Engineer: I'm looking at a nanobody against a bacterial carboxypeptidase regulatory-like domain-containing protein. Residues are numbered sequentially along each chain, not by an antibody scheme.

Target sequence: MPAARNALLAAACLLPAFASAGEIYGRVTFAGASVGEGVEVVAACGARAYPPVKTDKTGGYHLVVDETGKCQLTISYQGETASMGIASYEDAAQADVVLEKKDGKLVARRR

Starting nanobody sequence: QVQLQESGGGLVQPGGSLRLSCIASGRTSSIRLMGWFRQVPGKERTFVSGIFLSSGAAYYVNSVKGRFTISRDRAKNTVYLQMNSLKPEDTAVYYCAAFVTGETEAYWGQGTQVTVSS

The two are predicted to dock like this:
Amino acid sequence: MPAARNALLAAACLLPAFASAGEIYGRVTFAGASVGEGVEVVAACGARAYPPVKTDKTGGYHLVVDETGKCQLTISYQGETASMGIASYEDAAQADVVLEKKDGKLVARRR
Amino acid sequence: QVQLQESGGGLVQPGGSLRLSCIASGRTSSIRLMGWFRQVPGKERTFVSGIFLSSGAAYYVNSVKGRFTISRDRAKNTVYLQMNSLKPEDTAVYYCAAFVTGETEAYWGQGTQVTVSS
């Protein structure tokens, strides 16, 4: 398909650029159950500020992080926060979060 | 359409305290999250602290936990950063940032200098 090389090459160049944004997604649970809708999740990675997102009805979240490296993921649950480390990649990364109470404090870990 | 103005920076000795303020104006009812970043000359700006305006829930980078406290006064559209037990490595320009509902880019203030030296 020689003609497809010309048109597809233009589209392929655009596709890699759109696919270069990092994504972090997963589900958030507390005490074995979904946290449900409306729980706020935010990432802090290097220099860029990222907007917070809210979980959906299944406790799922999706963040766009347009840099690679170490991030701090923070979950705001019932007036408390818990933070954990996570790595951002060029491809999407799944991070399911388990919230727990330990010694009266909200903590987060990756499943 | 949000403007942010920082104040409260200055020169202090190690172990001292400062309180930064960030006053928001414009479409302030749409602000979801406010926070502080800091920048040392020649380095990238880095996250310090944030606060969710609806709940008041606050979070911090590990290096400032227990020393810095972020708080809000919703009536004055203001957030504060109380900085205690200051160290020379806290020396930086401190920037206020805000996220508005439905927008992906932060609004930024012009910065306030904090210098910790003996």

How does the starting design sit?

Analyst: One caution first: the structures and the binding outcomes we discuss are computed predictions, not measurements. In the model, the nanobody covers a strand face of the target and the loop beside it. Binder F99, in CDR3, packs on target A49, Y50, P51 and P52. From CDR2, F52 packs on target E40 and S76, and Y59 on V42 and T74. In CDR1, L33 packs on target P52, while R32 forms a salt bridge with E40 and an H-bond to the backbone of P52, with the like charge of K54 close by. Framework residues F37, E44, F47 and W108 pack along target A44, A47 and A49, and the backbones of binder A58 and Y60 H-bond to target T81 and Q72.

Engineer: Start with CDR3. How would binding to the target shift with F99→L?

Analyst: It would probably weaken a great deal. F99 packs on target A49, Y50, P51 and P52, and with leucine there the model finds no placement it can trust. Leucine is greasy but has no aromatic ring, which may be what this loop misses. The working design stays as it was.

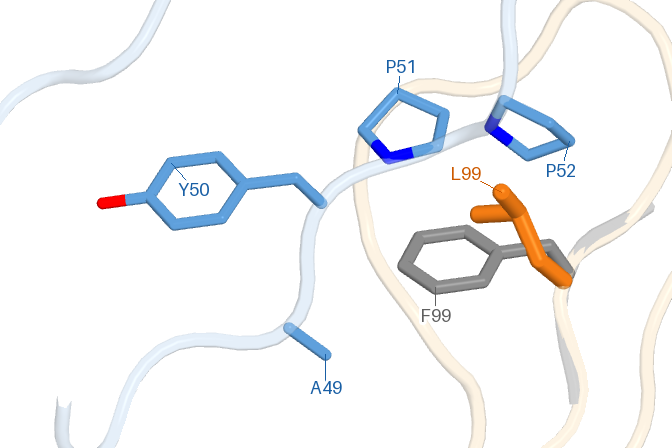
F99→L laid onto the earlier design's pose, with the old side chain in gray, the new one in orange and target residues A49, Y50, P51 and P52 in blue. Throughout, dashed lines are the polar contacts of just the one model drawn; a bond that most other predictions lack is treated as absent in the text.

Engineer: Is Y59→R, in CDR2, something I'd regret ordering, binding-wise?

Analyst: Probably; predicted binding gets much worse. Y59 lies against target V42 and T74, and the arginine variant has no reliable pose. A likely reason is that a charged, flexible chain replaces an aromatic ring beside a valine. We keep Y59.

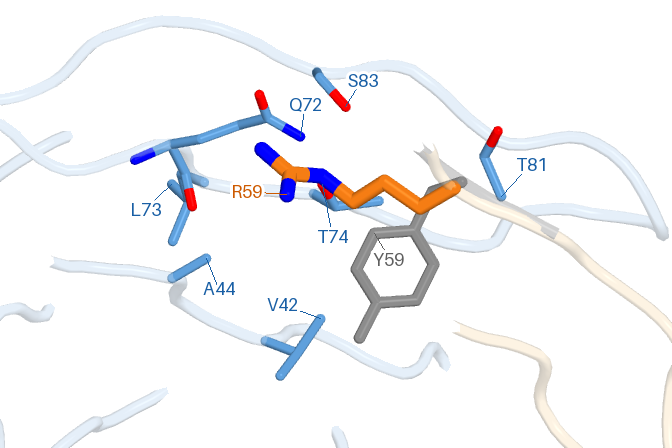
Y59→R laid onto the earlier design's pose, near target residues V42, T74 and T81.

Engineer: Now CDR1. Is the L33→F variant going to bind the target worse?

Analyst: Yes, far worse by prediction. L33 packs on target P52, and the phenylalanine version can't be positioned with any certainty. Phenylalanine is also hydrophobic but larger, so room may be the problem. L33 stays.

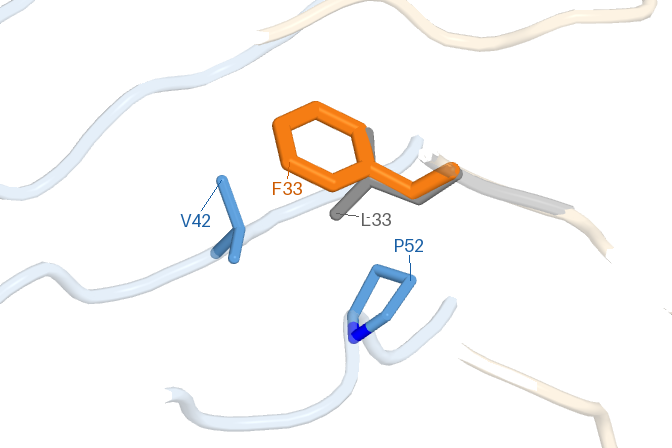
L33→F laid onto the earlier design's pose, near target residues V42 and P52.

Engineer: Could F52→M, in CDR2, give the binder a tighter hold on the target?

Analyst: No, a much looser hold is expected. F52 packs on target E40 and S76; with methionine, the modelled position becomes unreliable. Methionine is hydrophobic but not aromatic, and the loss of the ring may matter. The working design is unchanged.

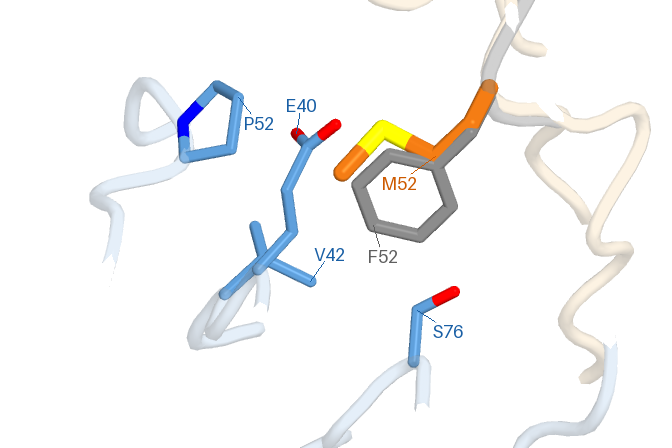
F52→M laid onto the earlier design's pose, near target residues E40, V42, P52 and S76.

Engineer: What about A106→I in CDR3: is that variant likely to gain or lose affinity?

Analyst: Likely to lose a lot of affinity, according to the model. A106 makes only slight contact with target A49, and the isoleucine variant yields no dependable pose. The added bulk may not fit there. A106 remains.

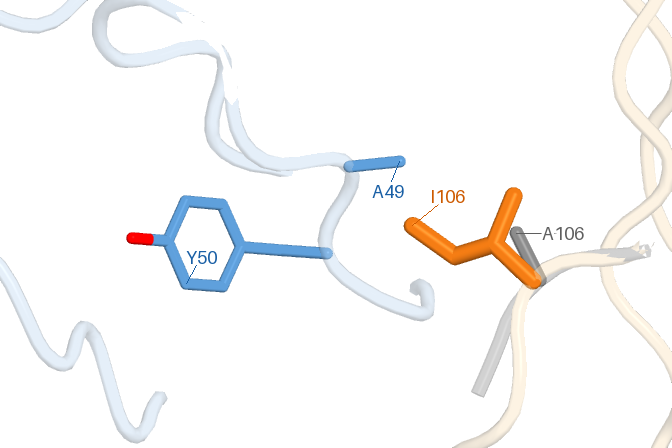
A106→I laid onto the earlier design's pose, near target residues A49 and Y50.

Engineer: Back to CDR2. How would binding shift with S55→N?

Analyst: It would probably strengthen, by a clear margin. S55 only grazes target S76, whereas N55 H-bonds to S76 and packs on G79. Nearby, binder S54 also gains an H-bond to target E40. Asparagine's longer polar side chain plausibly accounts for the new contacts at 55. This mutation is carried forward, so the working design now has N55.

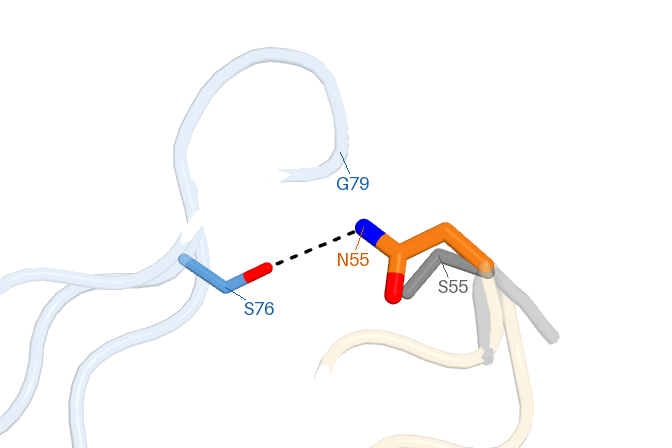
S55→N, with target residues S76 and G79.

Engineer: With N55 in place, is F99→L something I'd regret ordering?

Analyst: Probably; predicted binding is again much worse. F99 still packs on target A49, Y50, P51 and P52, and leucine again leaves the pose unsettled. The new background doesn't rescue it, which fits the idea that a ring is needed. F99 stays.

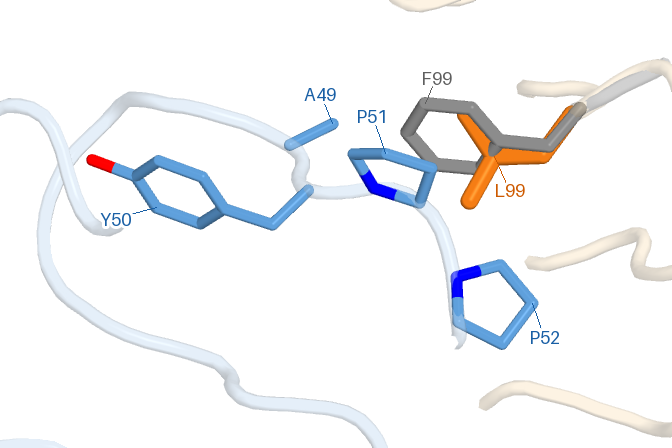
F99→L laid onto the pose of the design carrying N55, near target residues A49, Y50, P51 and P52.

Engineer: What if the ring is kept? Is the F99→Y variant going to bind the target worse?

Analyst: Yes, far worse in the prediction. Y99 keeps the packing on target A49, Y50, P51 and P52 and even adds an H-bond to the backbone of A49. The contacts therefore don't explain the drop; the extra polar hydroxyl may carry a cost they don't show. We hold on to F99.

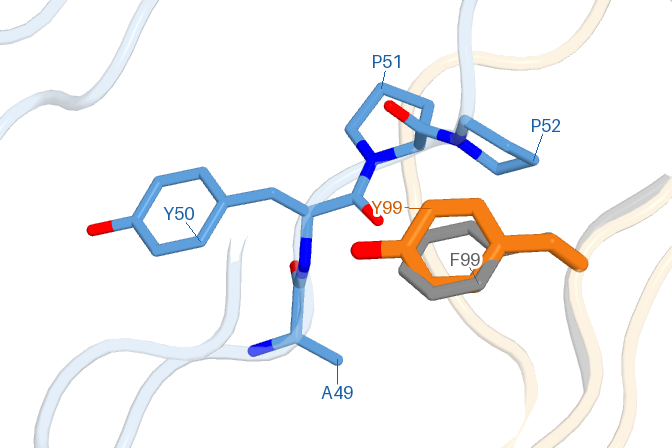
F99→Y, with target residues A49, Y50, P51 and P52.

Engineer: Could Y59→V give the binder a tighter hold?

Analyst: No, the computed hold is far looser. In the working design Y59 packs on target V42, T74 and T81, and V59 has no pose worth trusting. Valine is hydrophobic but small and ringless, so it probably can't cover the same surface. Y59 is retained.

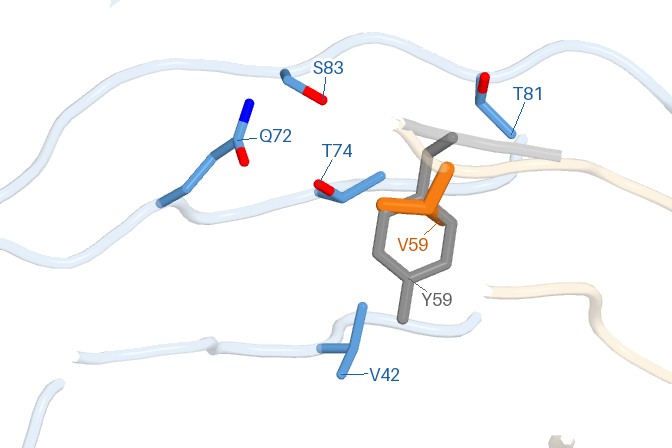
Y59→V, near target residues V42, T74 and T81.

Engineer: In CDR3, is the E105→I variant likely to gain or lose affinity?

Analyst: Likely to lose a great deal, on the model's account. E105 has only a light touch on target R48, and the isoleucine variant has no believable pose. Isoleucine gives up a negative charge near a positive arginine, which may be part of the reason. E105 stays.

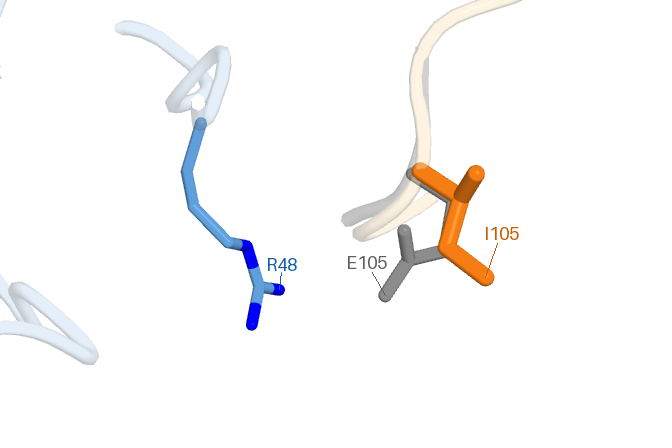
E105→I laid onto the earlier design's pose, near target residue R48.

Engineer: How would binding shift if F52→M were tried again, now alongside N55?

Analyst: It would probably weaken sharply, as before. F52 now packs on target E40, V42, S76 and T81, and methionine once more leaves no firm pose. Losing the aromatic ring remains the simplest suggestion. F52 is kept.

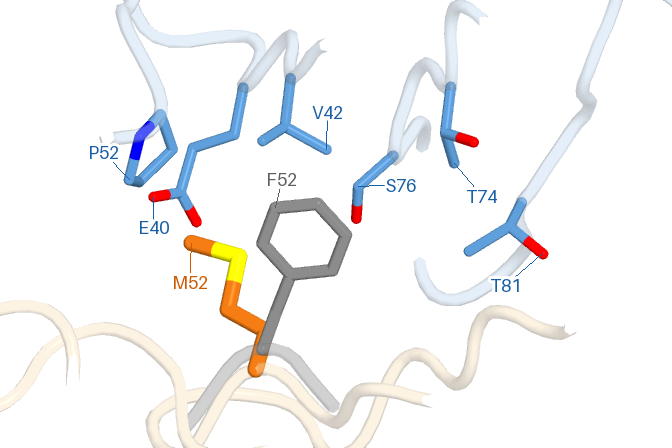
F52→M laid onto the pose of the design carrying N55, near target residues E40, V42, S76 and T81.

Engineer: Is E105→R something I'd regret ordering?

Analyst: Probably; binding is predicted to be much worse. The glutamate's slight contact with target R48 gives way to an arginine with no steady contact, and binder F52 stops packing on V42. Two positive charges near each other would tend to repel, a plausible cause. The working design doesn't change.

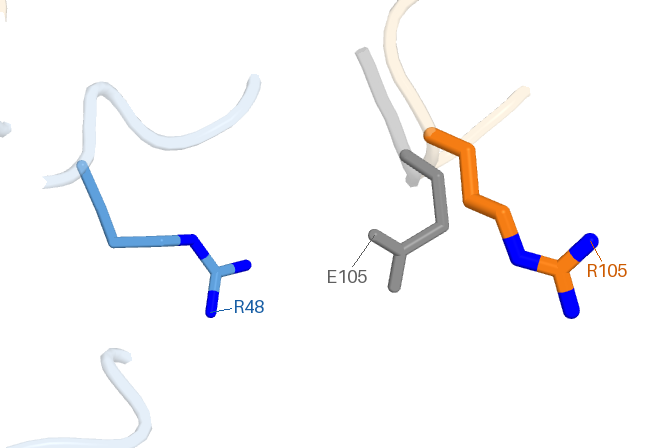
E105→R, with target residue R48.

Engineer: Is the L33→I variant, with a side chain of the same size, going to bind worse?

Analyst: Yes, far worse, the model says. I33 still packs on target P52 and adds V42, but binder F52 loses its packing on V42 and S54 loses its H-bond to E40. Leucine and isoleucine differ mainly in shape, so the branching may disturb those CDR2 neighbours. L33 stays.

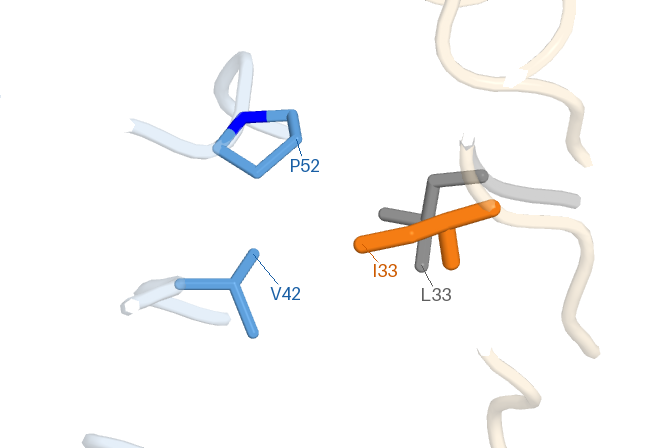
L33→I, with target residues V42 and P52.

Engineer: Could F52→Y give the binder a tighter hold?

Analyst: No, a far looser one is expected. F52 packs on target E40, V42, S76 and T81, and the tyrosine variant lacks a credible pose. Here the ring is kept, so a ring alone isn't enough; the added hydroxyl may be poorly accommodated. We keep F52.

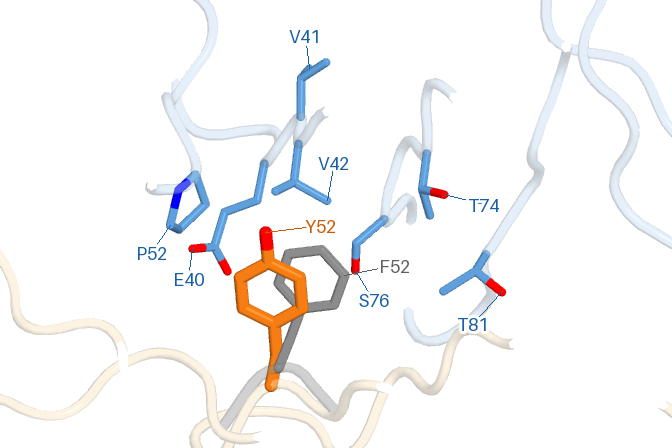
F52→Y laid onto the earlier design's pose, near target residues E40, V42, S76 and T81.

Engineer: In CDR1, is the R32→S variant likely to gain or lose affinity?

Analyst: Likely to gain, and clearly so in the prediction. That is surprising on contacts alone: R32 has a salt bridge with target E40, an H-bond to the backbone of P52 and packing on P52, while S32 only skims E40 and P52. One possible reason is that serine removes a positive charge sitting near target K54. The mutation is carried forward, so the working design now has S32 and N55.

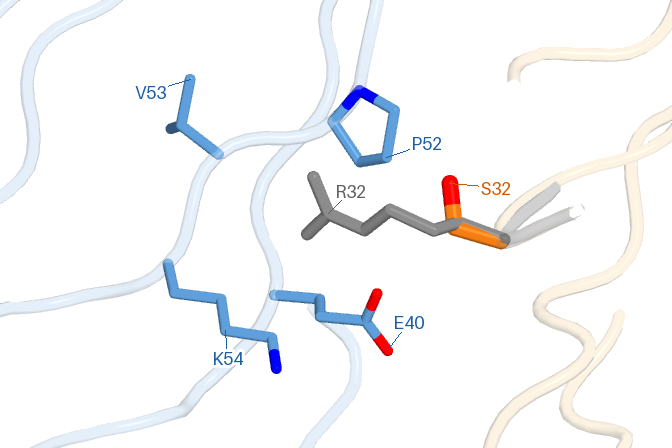
R32→S, with target residues E40, P52 and K54.

Engineer: How would binding shift with T104→S in CDR3?

Analyst: It would probably not shift. Both T104 and S104 make only faint contact with target P51, and the two side chains are small and polar, so little changes. With nothing gained, the working design keeps T104.

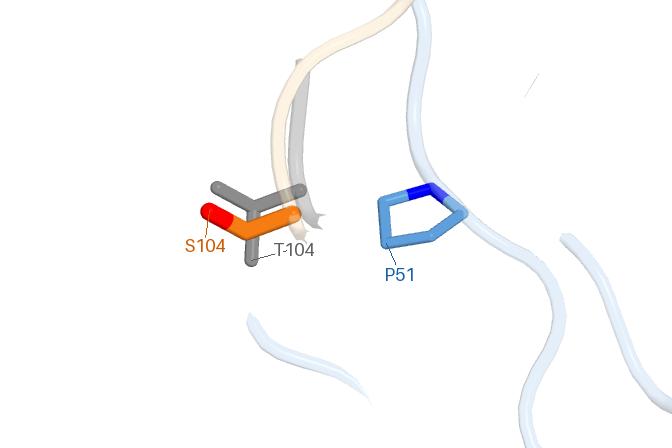
T104→S, with target residue P51.

Engineer: Is F99→W something I'd regret ordering?

Analyst: Probably; computed binding is much worse. W99 preserves the packing on target A49, Y50, P51 and P52 and adds an H-bond to the backbone of Y50, while binder R45 gains a backbone H-bond with A47. The contacts don't account for the loss; tryptophan's greater size may be a hidden strain. F99 stays.

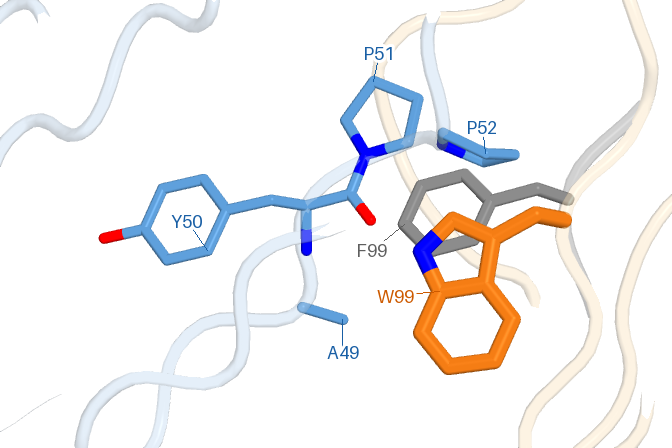
F99→W, with target residues A49, Y50, P51 and P52.

Engineer: Is the N55→P variant going to bind the target worse?

Analyst: Yes, plainly worse by prediction. P55 still packs on target G79 but loses the H-bond to S76, and binder S54 loses its own to E40. Proline's side chain can't form H-bonds, which fits the first loss. N55 remains.

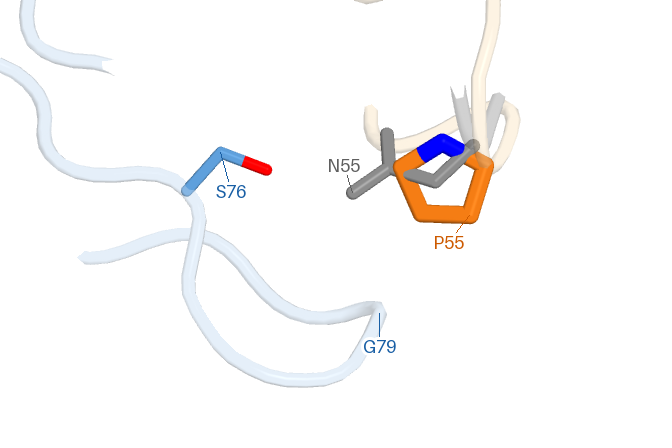
N55→P, with target residues S76 and G79.

Engineer: Could L33→Y give the binder a tighter hold?

Analyst: No, the hold is predicted to be much looser. L33 packs on target P52, and tyrosine there leaves the pose in doubt. It is larger and more polar than leucine, either of which could hurt. L33 is kept.

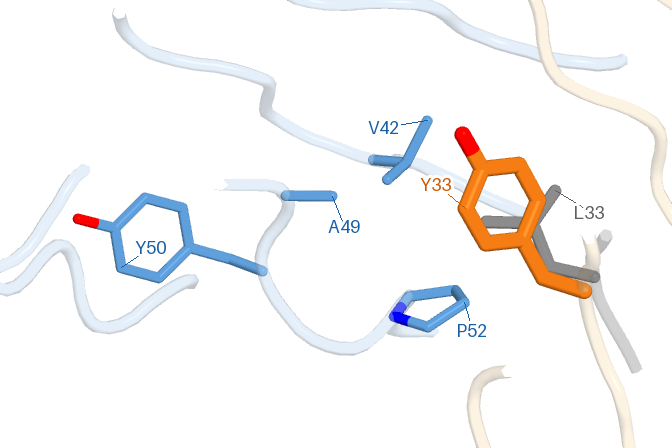
L33→Y, near target residues V42, A49, Y50 and P52.

Engineer: So which design comes out on top?

Analyst: The starting design with S55→N and R32→S, predicted to bind far better than the start, with a confident modelled interface.

Final nanobody sequence: QVQLQESGGGLVQPGGSLRLSCIASGRTSSISLMGWFRQVPGKERTFVSGIFLSNGAAYYVNSVKGRFTISRDRAKNTVYLQMNSLKPEDTAVYYCAAFVTGETEAYWGQGTQVTVSS

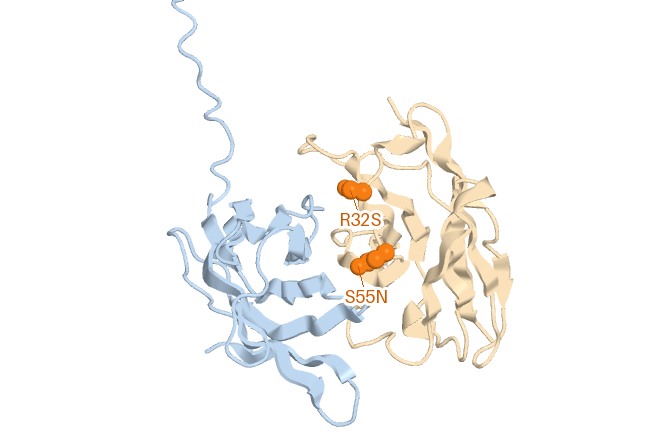
The whole final complex, target in pale blue and binder in pale orange, with the side chains that differ from the start as orange spheres.

Engineer: What does this target want from a binder, then?

Analyst: The predictions favor a largely hydrophobic core that tolerates little substitution. At 99, against target A49 to P52, phenylalanine is preferred: leucine, tyrosine and tryptophan all fall far behind, even when the packing survives. At 52, phenylalanine also beats methionine and tyrosine. At 59, tyrosine suits the V42 and T74 surface better than arginine or valine. At 33, leucine fits P52, and phenylalanine, isoleucine and tyrosine don't match it.

Around that core, polarity and charge matter. Position 55 favors a side chain that can H-bond to target S76: asparagine outranks both serine and proline, though S54's H-bond to E40 comes and goes with it, so the credit may be shared. At 32, small and neutral serine is favored over arginine, perhaps because of K54. At 105, keep the glutamate near R48; both isoleucine and arginine are predicted to be costly. Avoid bulk at 106, on the evidence of isoleucine alone. Position 104 seems indifferent between threonine and serine.

The broader lesson is that listing contacts isn't enough: a salt bridge can be worth losing, and a new H-bond can accompany a much worse prediction.